A phenylalanine on a loop of the target, between a proline and a glycine, offers a broad aromatic face to a binder. The target is a GCN5-related N-acetyltransferase from Halobacteriales, and the binder is a helical miniprotein of 63 residues. The structures and binding effects described here are a prediction model's estimates, and none has been measured.

The target sequence: MPSIRRATEADAKPILDLRCASIRAFGTERYHEEQVERWAAHPFGSAPYLESIRNESESVAVAEGNGELAGFGRVELDTGVVSAVYVHPDYARNGVGSALLSHLESVARDAGVDSLTLHASLNAVPFYEEHGYERVSTVTHEVTGGVELACVEMRRDISVE

The starting binder: MDDEEKFELYFYRLYKSYRKKGLSAKEVYEVFPANKEDFKKYFVENGVSEEAFEYYFELIIKQ

Backbone model:
């Protein structure tokens, strides 16, 4: 089982690569090829992850195994939003996503957050449902080039553990 | 940081600045080319070469 740790700035590039691999591997389950490629696109490179790692109001965690990143997650502590949970396709079905989500919930709970919200990609909805998240509404996300992804806003009360 | 990483960082910071003012992603991508010369000054002042700025700017507006 890969271990969960806080991301460092050196992780920003590996996180970008991991995100792209994850989207390309799993996004085709529910999205058209163009949507997947535009979702995986990175017009800002690793800058968003570097800035999140530096930002005290966000928490970025990585799952590391065998000197490689198996996944990463990100939660915005001031808004209670889980903005990322991505697992590398080579580590799929090994509990990495569950471990990351549990960690993000723990960090958020310790910071006084009572509920988490997120916008789940359609392929990820079953994962979040298995972890106690409930559907709130359908939303759309604009990805690179004005392409839209249908997503699901989901929510979980984390104050009761 | 290499020229690409510098461009990406300062473009991202600029993008976030406009998003914080209430612009949509689409609107930021319209503002960026409309104000190219002012933004070029900003990027060059932050260590992005003029040649690198021209190259990466064109990649961004072509997407």
């Amino acid at each position: 089982m890969p271990s969960i740790r806080r991301a460092t700035e050196a992780d920003a590039k590996p996180i970008l690569d991991l995100r792209c691999a994850s989207i390309r591997a799993f996004g085709t389950e529910r999205y058209h090829e163009e949507q997947v490629e535009r979702w995986a696109a990175h017009p800002f490179g690793s800058a968003p992850y570097l800035e999140s790692i530096r930002n005290e109001s966000e928490s970025v965690a990585v799952a590391e195994g065998n000197g490689e990143l198996a996944g990463f997650g990100r939660v915005e502590l001031d808004t209670g939003v889980v903005s990322a949970v991505y697992v590398h396709p080579d580590y799929a079905r090994n509990g990495v996503g569950s471990a990351l989500l549990s960690h993000l919930e723990s960090v958020a709970r310790d910071a006084g957050v009572d509920s988490l919200t997120l916008h789940a990609s359609l392929n990820a909805v079953p994962f979040y449902e298995e972890h106690g998240y409930e559907r709130v509404s359908t939303v759309t996300h604009e990805v690179t080039g004005g392409v839209e992804l249908a997503c699901v806003e989901m929510r979980r009360d984390i104050s009761v553990e | 940081m290499d020229d690409e990483e510098k461009f990406e960082l300062y473009f991202y910071r600029l993008y976030k600045s406009y998003r914080k003012k209430g612009l949509s992603a689409k609107e930021v991508y319209e503002v960026f080319p409309a104000n190219k010369e002012d933004f070029k000054k900003y990027f060059v002042e932050n260590g992005v070469s003029e040649e690198a700025f021209e190259y990466y700017f064109e990649l961004i507006i072509k997407q």

That phenylalanine is Phe44, and the binder's first helix meets it with Glu8, Phe11, Tyr12 and Tyr15. Just beyond the loop, a target helix presents Ala47, Pro48, Glu51 and Arg54. Each variant is built on and compared with the baseline, the best design so far, which is initially the starting binder.

The first variant is Y12R/K26N. Binder Tyr12 lies across the target's Phe44, Ala47, Pro48 and Glu51, while Lys26, on the second helix, has no regular partner. Predicted binding is far weaker, and the model cannot place the binder with confidence. Arginine may be a poor substitute for a ring on this largely nonpolar patch, though K26N could share the blame.

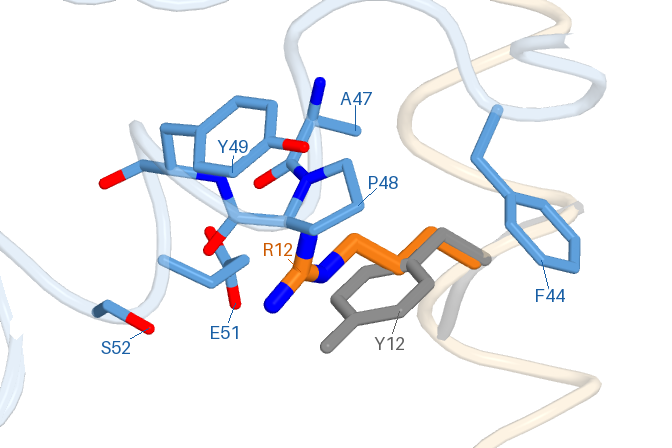
Y12R overlaid on the earlier design's pose near target Phe44, Ala47, Pro48 and Glu51, with the old side chain gray, the new one orange and target residues blue. These views use one predicted model apiece and draw its polar contacts as dashes; the text counts only contacts that most of the models share.

I60A shortens a third-helix residue that just brushes the target's Pro43. The variant ranks higher and becomes the baseline. Ala60 makes no steady contact, so the interface offers no clear explanation; perhaps the smaller side chain lets the binder settle more comfortably.

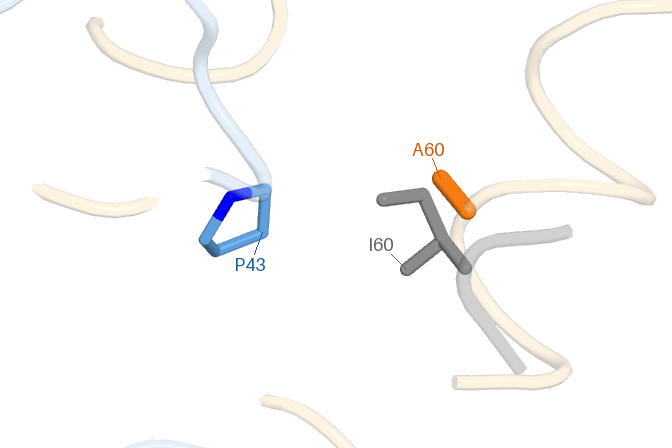
I60A beside target Pro43.

In E8D/P33R, binder Glu8 rests against Phe44, and Pro33, in the second helix, has no target contact. This is a predicted gain, and both mutations are carried forward. Asp8 still lies against Phe44, and Arg33 finds no partner. A shorter acid may fit the loop better, or removing a proline may steady the helix; the pair cannot be separated.

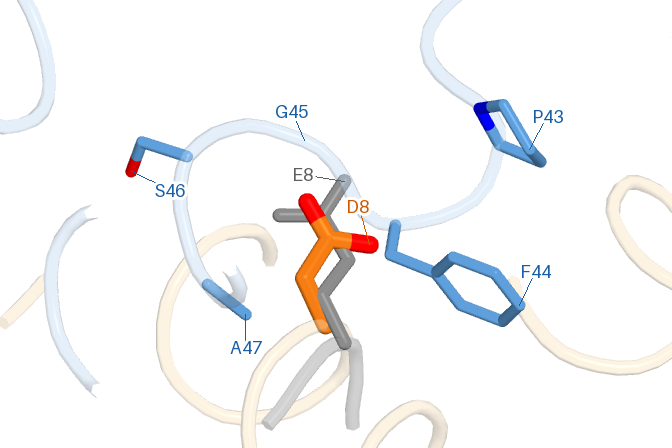
E8D beside the target stretch from Pro43 to Ala47.

R13H/K16A changes two first-helix residues that form salt bridges with the target's Glu51, although Arg13 also sits near the like charge of target Arg54. The pair is computed to be strongly unfavorable. His13 touches Glu51 and hydrogen-bonds to it, but Ala16 loses contact. A hydrogen bond from a mostly neutral histidine apparently cannot replace the charge pairing.

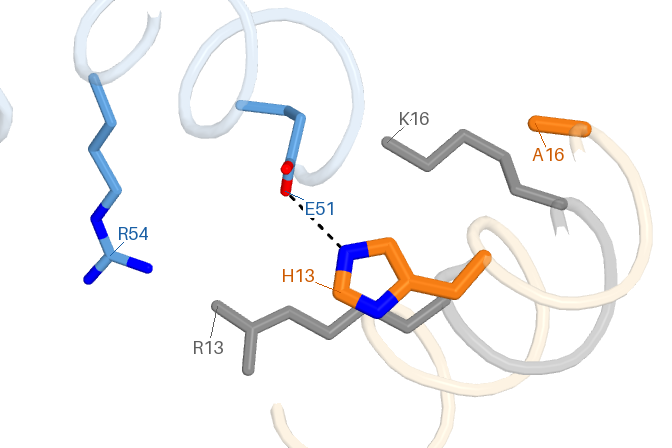
R13H and K16A opposite target Glu51 and Arg54.

Next comes E5D/Y12M. Binder Glu5 began in a salt bridge with target Lys13 but has no steady contact in this baseline, and Tyr12 spans the patch from Phe44 to Glu51. The variant ranks lower. Met12 reaches the same residues as the tyrosine, and both Asp5 and the binder's Asp2 pair with Lys13. The new salt bridges bring no net benefit, possibly because a flexible methionine covers the patch less well than a flat ring.

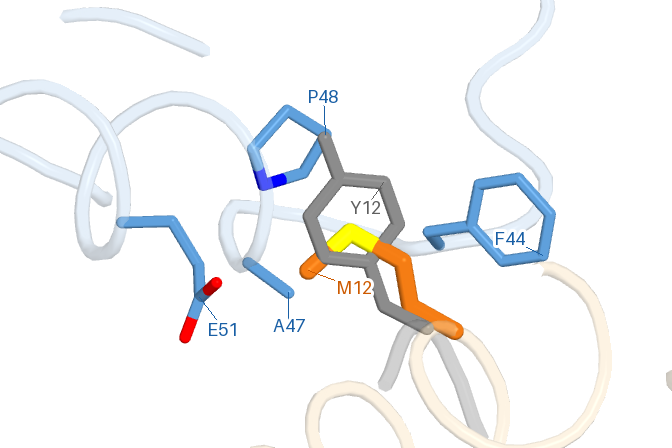
Y12M against target Phe44, Ala47, Pro48 and Glu51.

R13W/K16R returns to the binder's salt-bridge partners for Glu51. It is predicted to impair binding severely. Trp13 leans on Glu51 and donates a hydrogen bond, while Arg16, despite its charge, makes no steady contact. Again the salt bridges are gone, which suggests that a positive charge must be well placed to help.

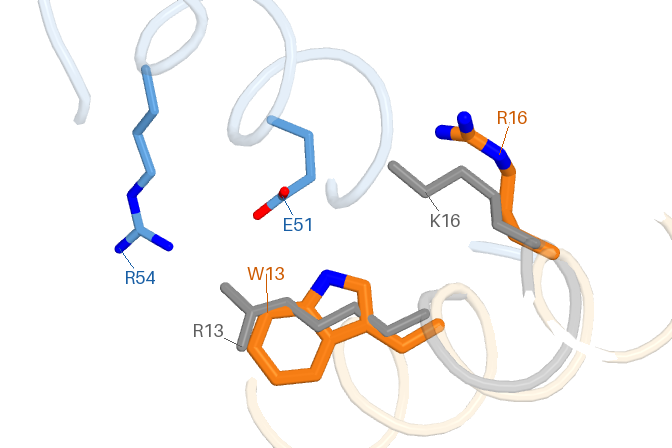
R13W and K16R opposite target Glu51 and Arg54.

E5R/L9I reverses the charge of the unpaired Glu5 and replaces Leu9, which sits against the target's Glu51. The result is a large predicted loss. Arg5 only grazes target Glu9, Ala12, Ser46 and Leu50, and Ile9 contacts Leu50 instead of Glu51. Isoleucine branches close to the backbone and may disturb the seating of the helix, or the arginine may be unwelcome near target Lys13.

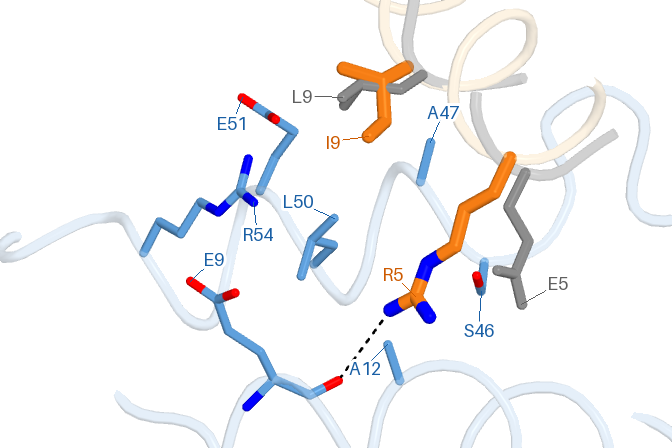
E5R and L9I near target Glu9, Ala12, Ser46, Leu50 and Glu51.

D8S removes the carboxylate from the binder residue lying against Phe44. Predicted binding is much weaker. Ser8 makes only glancing contact with Phe44 and Ala47, and new contacts appear elsewhere: binder Glu5 on Leu50, Tyr29 on Phe44 and Gln63 on Thr144. The binder seems to shift without recovering what it has lost. This single mutation shows that position 8 matters, presumably through the aspartate's shape or charge.

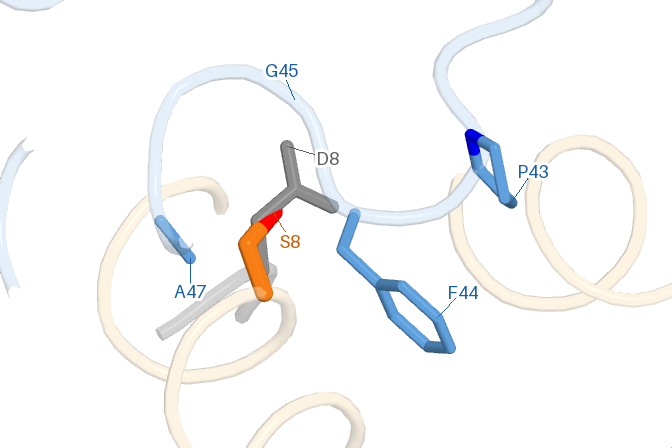
D8S beside target Pro43, Phe44, Gly45 and Ala47.

Y12I/R13H alters neighbors on the first helix, the tyrosine covering Phe44 through Glu51 and the arginine paired with Glu51. This variant ranks far lower and yields no reliable complex. Losing the ring and a salt bridge together probably leaves the helix too little to hold.

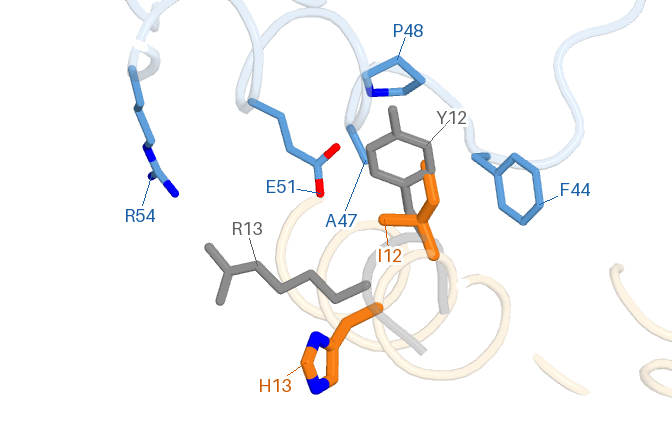
Y12I and R13H near target Phe44, Ala47, Pro48, Glu51 and Arg54.

E5L puts a hydrophobic side chain in place of the binder's unpaired Glu5. Predicted binding is essentially unchanged, and the baseline keeps its glutamate. Leu5 skims the target's Ser46, Ala47 and Leu50, apparently too lightly to matter. The acid at this edge position seems dispensable.

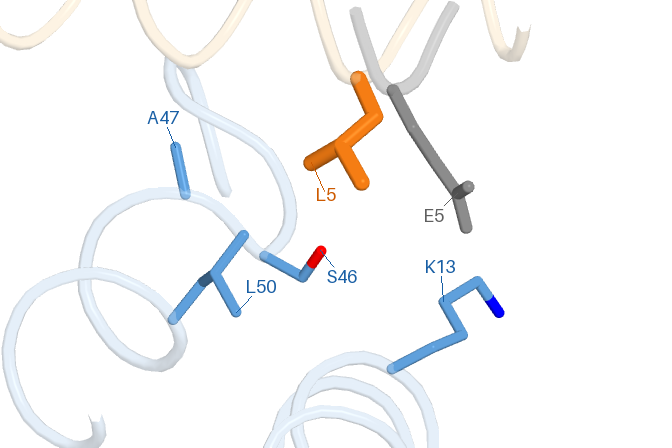
E5L near target Lys13, Ser46, Ala47 and Leu50.

F11M replaces a binder ring that presses on Phe44. The variant ranks about level with the baseline and is not adopted. Met11 keeps the contact, suggesting that this position needs a nonpolar surface but not necessarily an aromatic one.

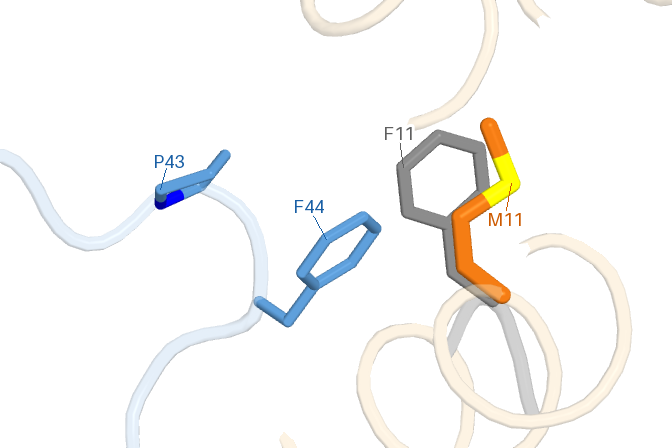
F11M beside target Pro43 and Phe44.

Y12H/Q63M puts a smaller, more polar ring where Tyr12 covers the Phe44 patch, and changes the binder's C-terminal Gln63, which has no steady contact. The combination is computed to be highly unfavorable, with no trustworthy placement of the binder. The tyrosine is the likelier cause, since it is the one that touched the target.

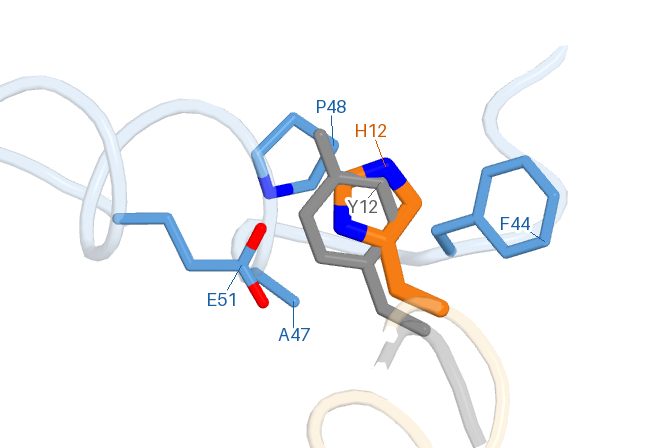
Y12H near target Phe44, Ala47, Pro48 and Glu51.

D8V/Q63M combines the same terminal mutation with a valine in place of Asp8, which rests on Phe44. Predicted binding falls sharply, and again the binding mode is uncertain. Together with D8S, this suggests that neither a small polar residue nor a branched nonpolar one can stand in for the acid, although Q63M is never tested alone.

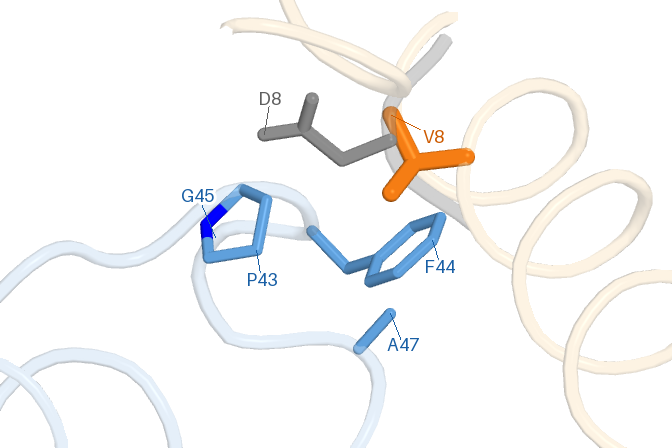
D8V near target Pro43, Phe44, Gly45 and Ala47.

Y12H/Q63A again replaces the tyrosine spanning Phe44 to Glu51, this time with alanine at the free C-terminus. It ranks far below the baseline. Here there is a complex to inspect: His12 contacts Phe44, Pro48 and Glu51 and hydrogen-bonds to Glu51, but no longer reaches Ala47, while Ala63 stays uninvolved. The hydrogen bond seems a poor trade for the tyrosine's broader coverage.

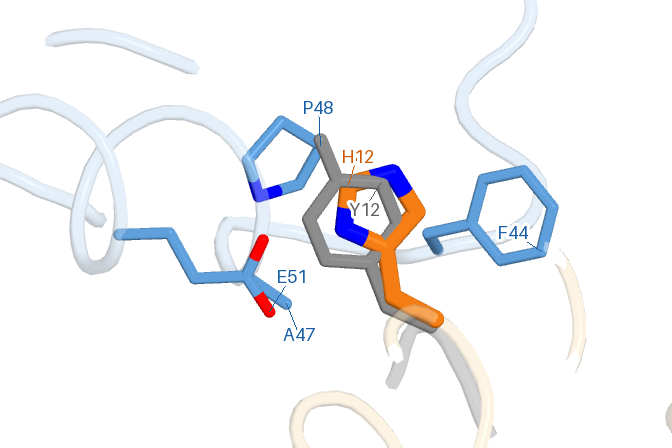
Y12H against target Phe44, Ala47, Pro48 and Glu51.

Y12H/Y29L changes both Tyr12, on the Phe44 patch, and the second helix's Tyr29, which lightly touches Pro43 and Phe44. The predicted loss is large, and the model finds no convincing docked position. Histidine at 12 has now fared badly with three different companions, making it the probable common cause and leaving the effect of Leu29 unknown.

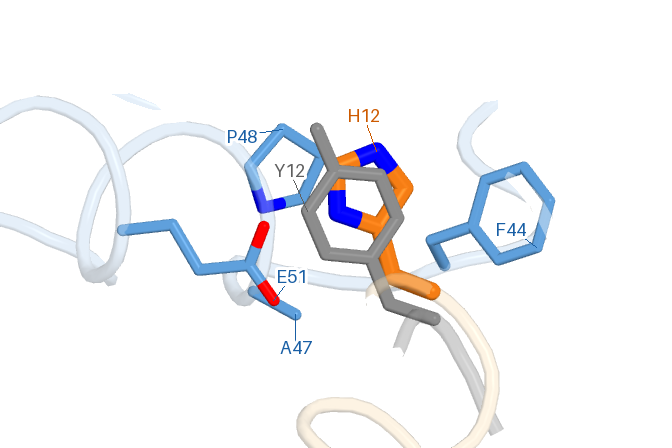
Y12H near target Phe44, Ala47, Pro48 and Glu51.

Y29M isolates that second-helix tyrosine at the fringe of Pro43 and Phe44. It is predicted to impair binding. Met29 makes no steady contact with the target, so even a light touch from a ring appears useful here, perhaps because a rigid side chain stays in place against the loop.

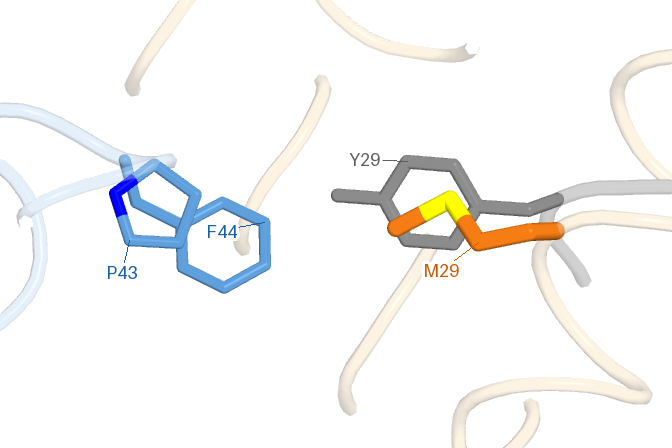
Y29M beside target Pro43 and Phe44.

A25V/V44A changes two residues of the binder's second helix, neither in steady contact with the target. Predicted binding is stronger, and both mutations enter the baseline. Val25 now nestles against target Glu142 and Gly146, with a backbone hydrogen bond to Glu142. Binder Arg19 gains a salt bridge to Glu142, and Lys26 meets Gly146. The binder has reached a second patch, a target strand and its adjoining loop. Valine's added bulk is a plausible reason, although binder Ala44, still without contact, could help indirectly.

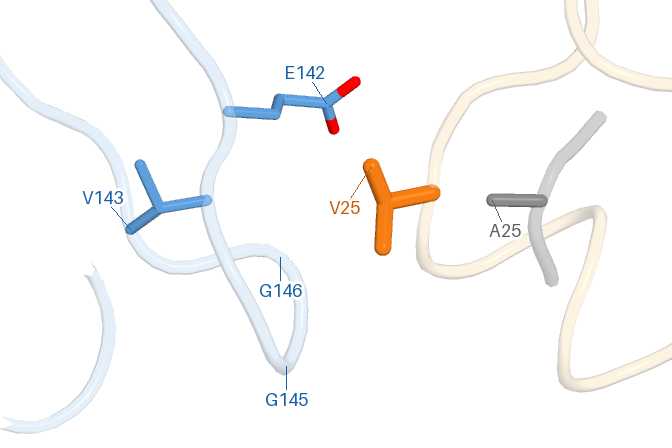
A25V beside target Glu142, Val143, Gly145 and Gly146.

F11L/Y29F exchanges the binder's Phe11, which lies on Phe44, for leucine, and removes the hydroxyl from Tyr29, which brushes Pro43 and Phe44. The pair is computed to be favorable and is kept. Leu11 holds the Phe44 contact, and Phe29 now sits firmly on Pro43 and Phe44. Binder Lys26 gains a backbone hydrogen bond to Glu142, while the Arg19 salt bridge and the contact between Val25 and Gly146 disappear. Closer nonpolar packing around the loop may outweigh those losses, but neither mutation can be credited alone.

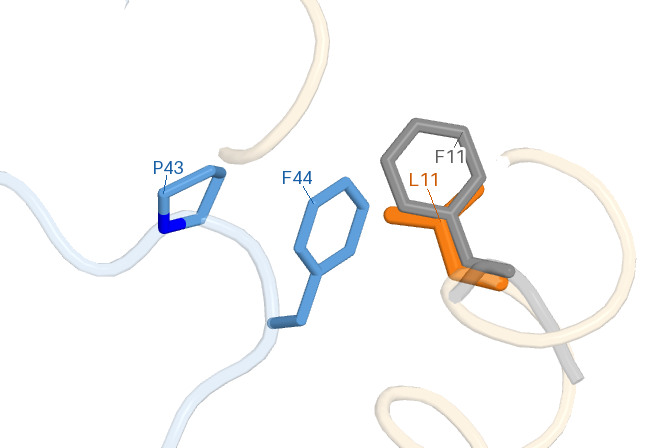
F11L beside target Pro43 and Phe44.

L11M/V25L lengthens the binder's Leu11, on Phe44, and Val25, which touches Glu142 and makes a backbone hydrogen bond to it. The variant ranks lower. Met11 stays on Phe44, and Leu25 keeps the Glu142 interactions and extends to Val143 and Thr144, but Lys26 comes away from Gly146. Leucine may push the helix off that loop. Methionine could also cost something, since it only matched phenylalanine earlier and here replaces leucine.

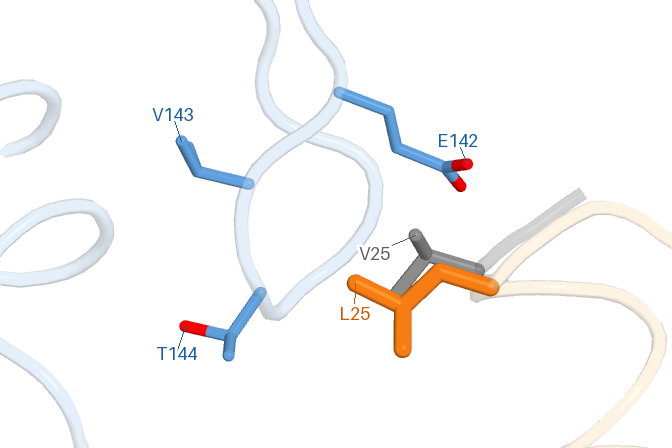
V25L beside target Glu142, Val143 and Thr144.

The best design is therefore the baseline reached with F11L/Y29F, which also carries E8D, A25V, P33R, V44A and I60A. It ranks far above the starting binder, and its interface is predicted with confidence.

Its sequence: MDDEEKFDLYLYRLYKSYRKKGLSVKEVFEVFRANKEDFKKYFAENGVSEEAFEYYFELAIKQ

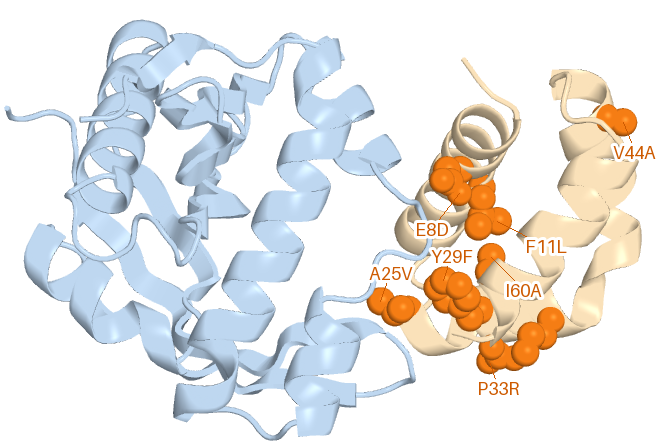
The final complex, with the target pale blue, the binder pale orange and side chains that differ from the start as orange spheres.

The predictions favor a binder that surrounds the target's Phe44. Binder Tyr12 appears central, bridging Phe44 to Ala47, Pro48 and Glu51; every variant replacing it ranks lower, though each carries a second mutation. Around it, the preferred set is a short acid at 8, a nonpolar residue such as leucine at 11, the untested Tyr15, and a ring at 29, ideally phenylalanine, that also covers Pro43. Target Glu51 is best served by Arg13 and Lys16, with Leu9 alongside. At the second patch, a compact valine at 25 and Lys26 together engage Glu142 and Gly146, while the binder's terminal Gln63 rests on Pro43 and makes a backbone hydrogen bond to Arg38.

The same predictions argue against serine or valine at 8, methionine at 29, bulk at 60, and trading the Glu51 salt bridges for hydrogen bonds. Extra contacts at the margin, such as those from position 5, bring no computed benefit in these variants, so the fit around Phe44 and the charge pairing at Glu51 come first.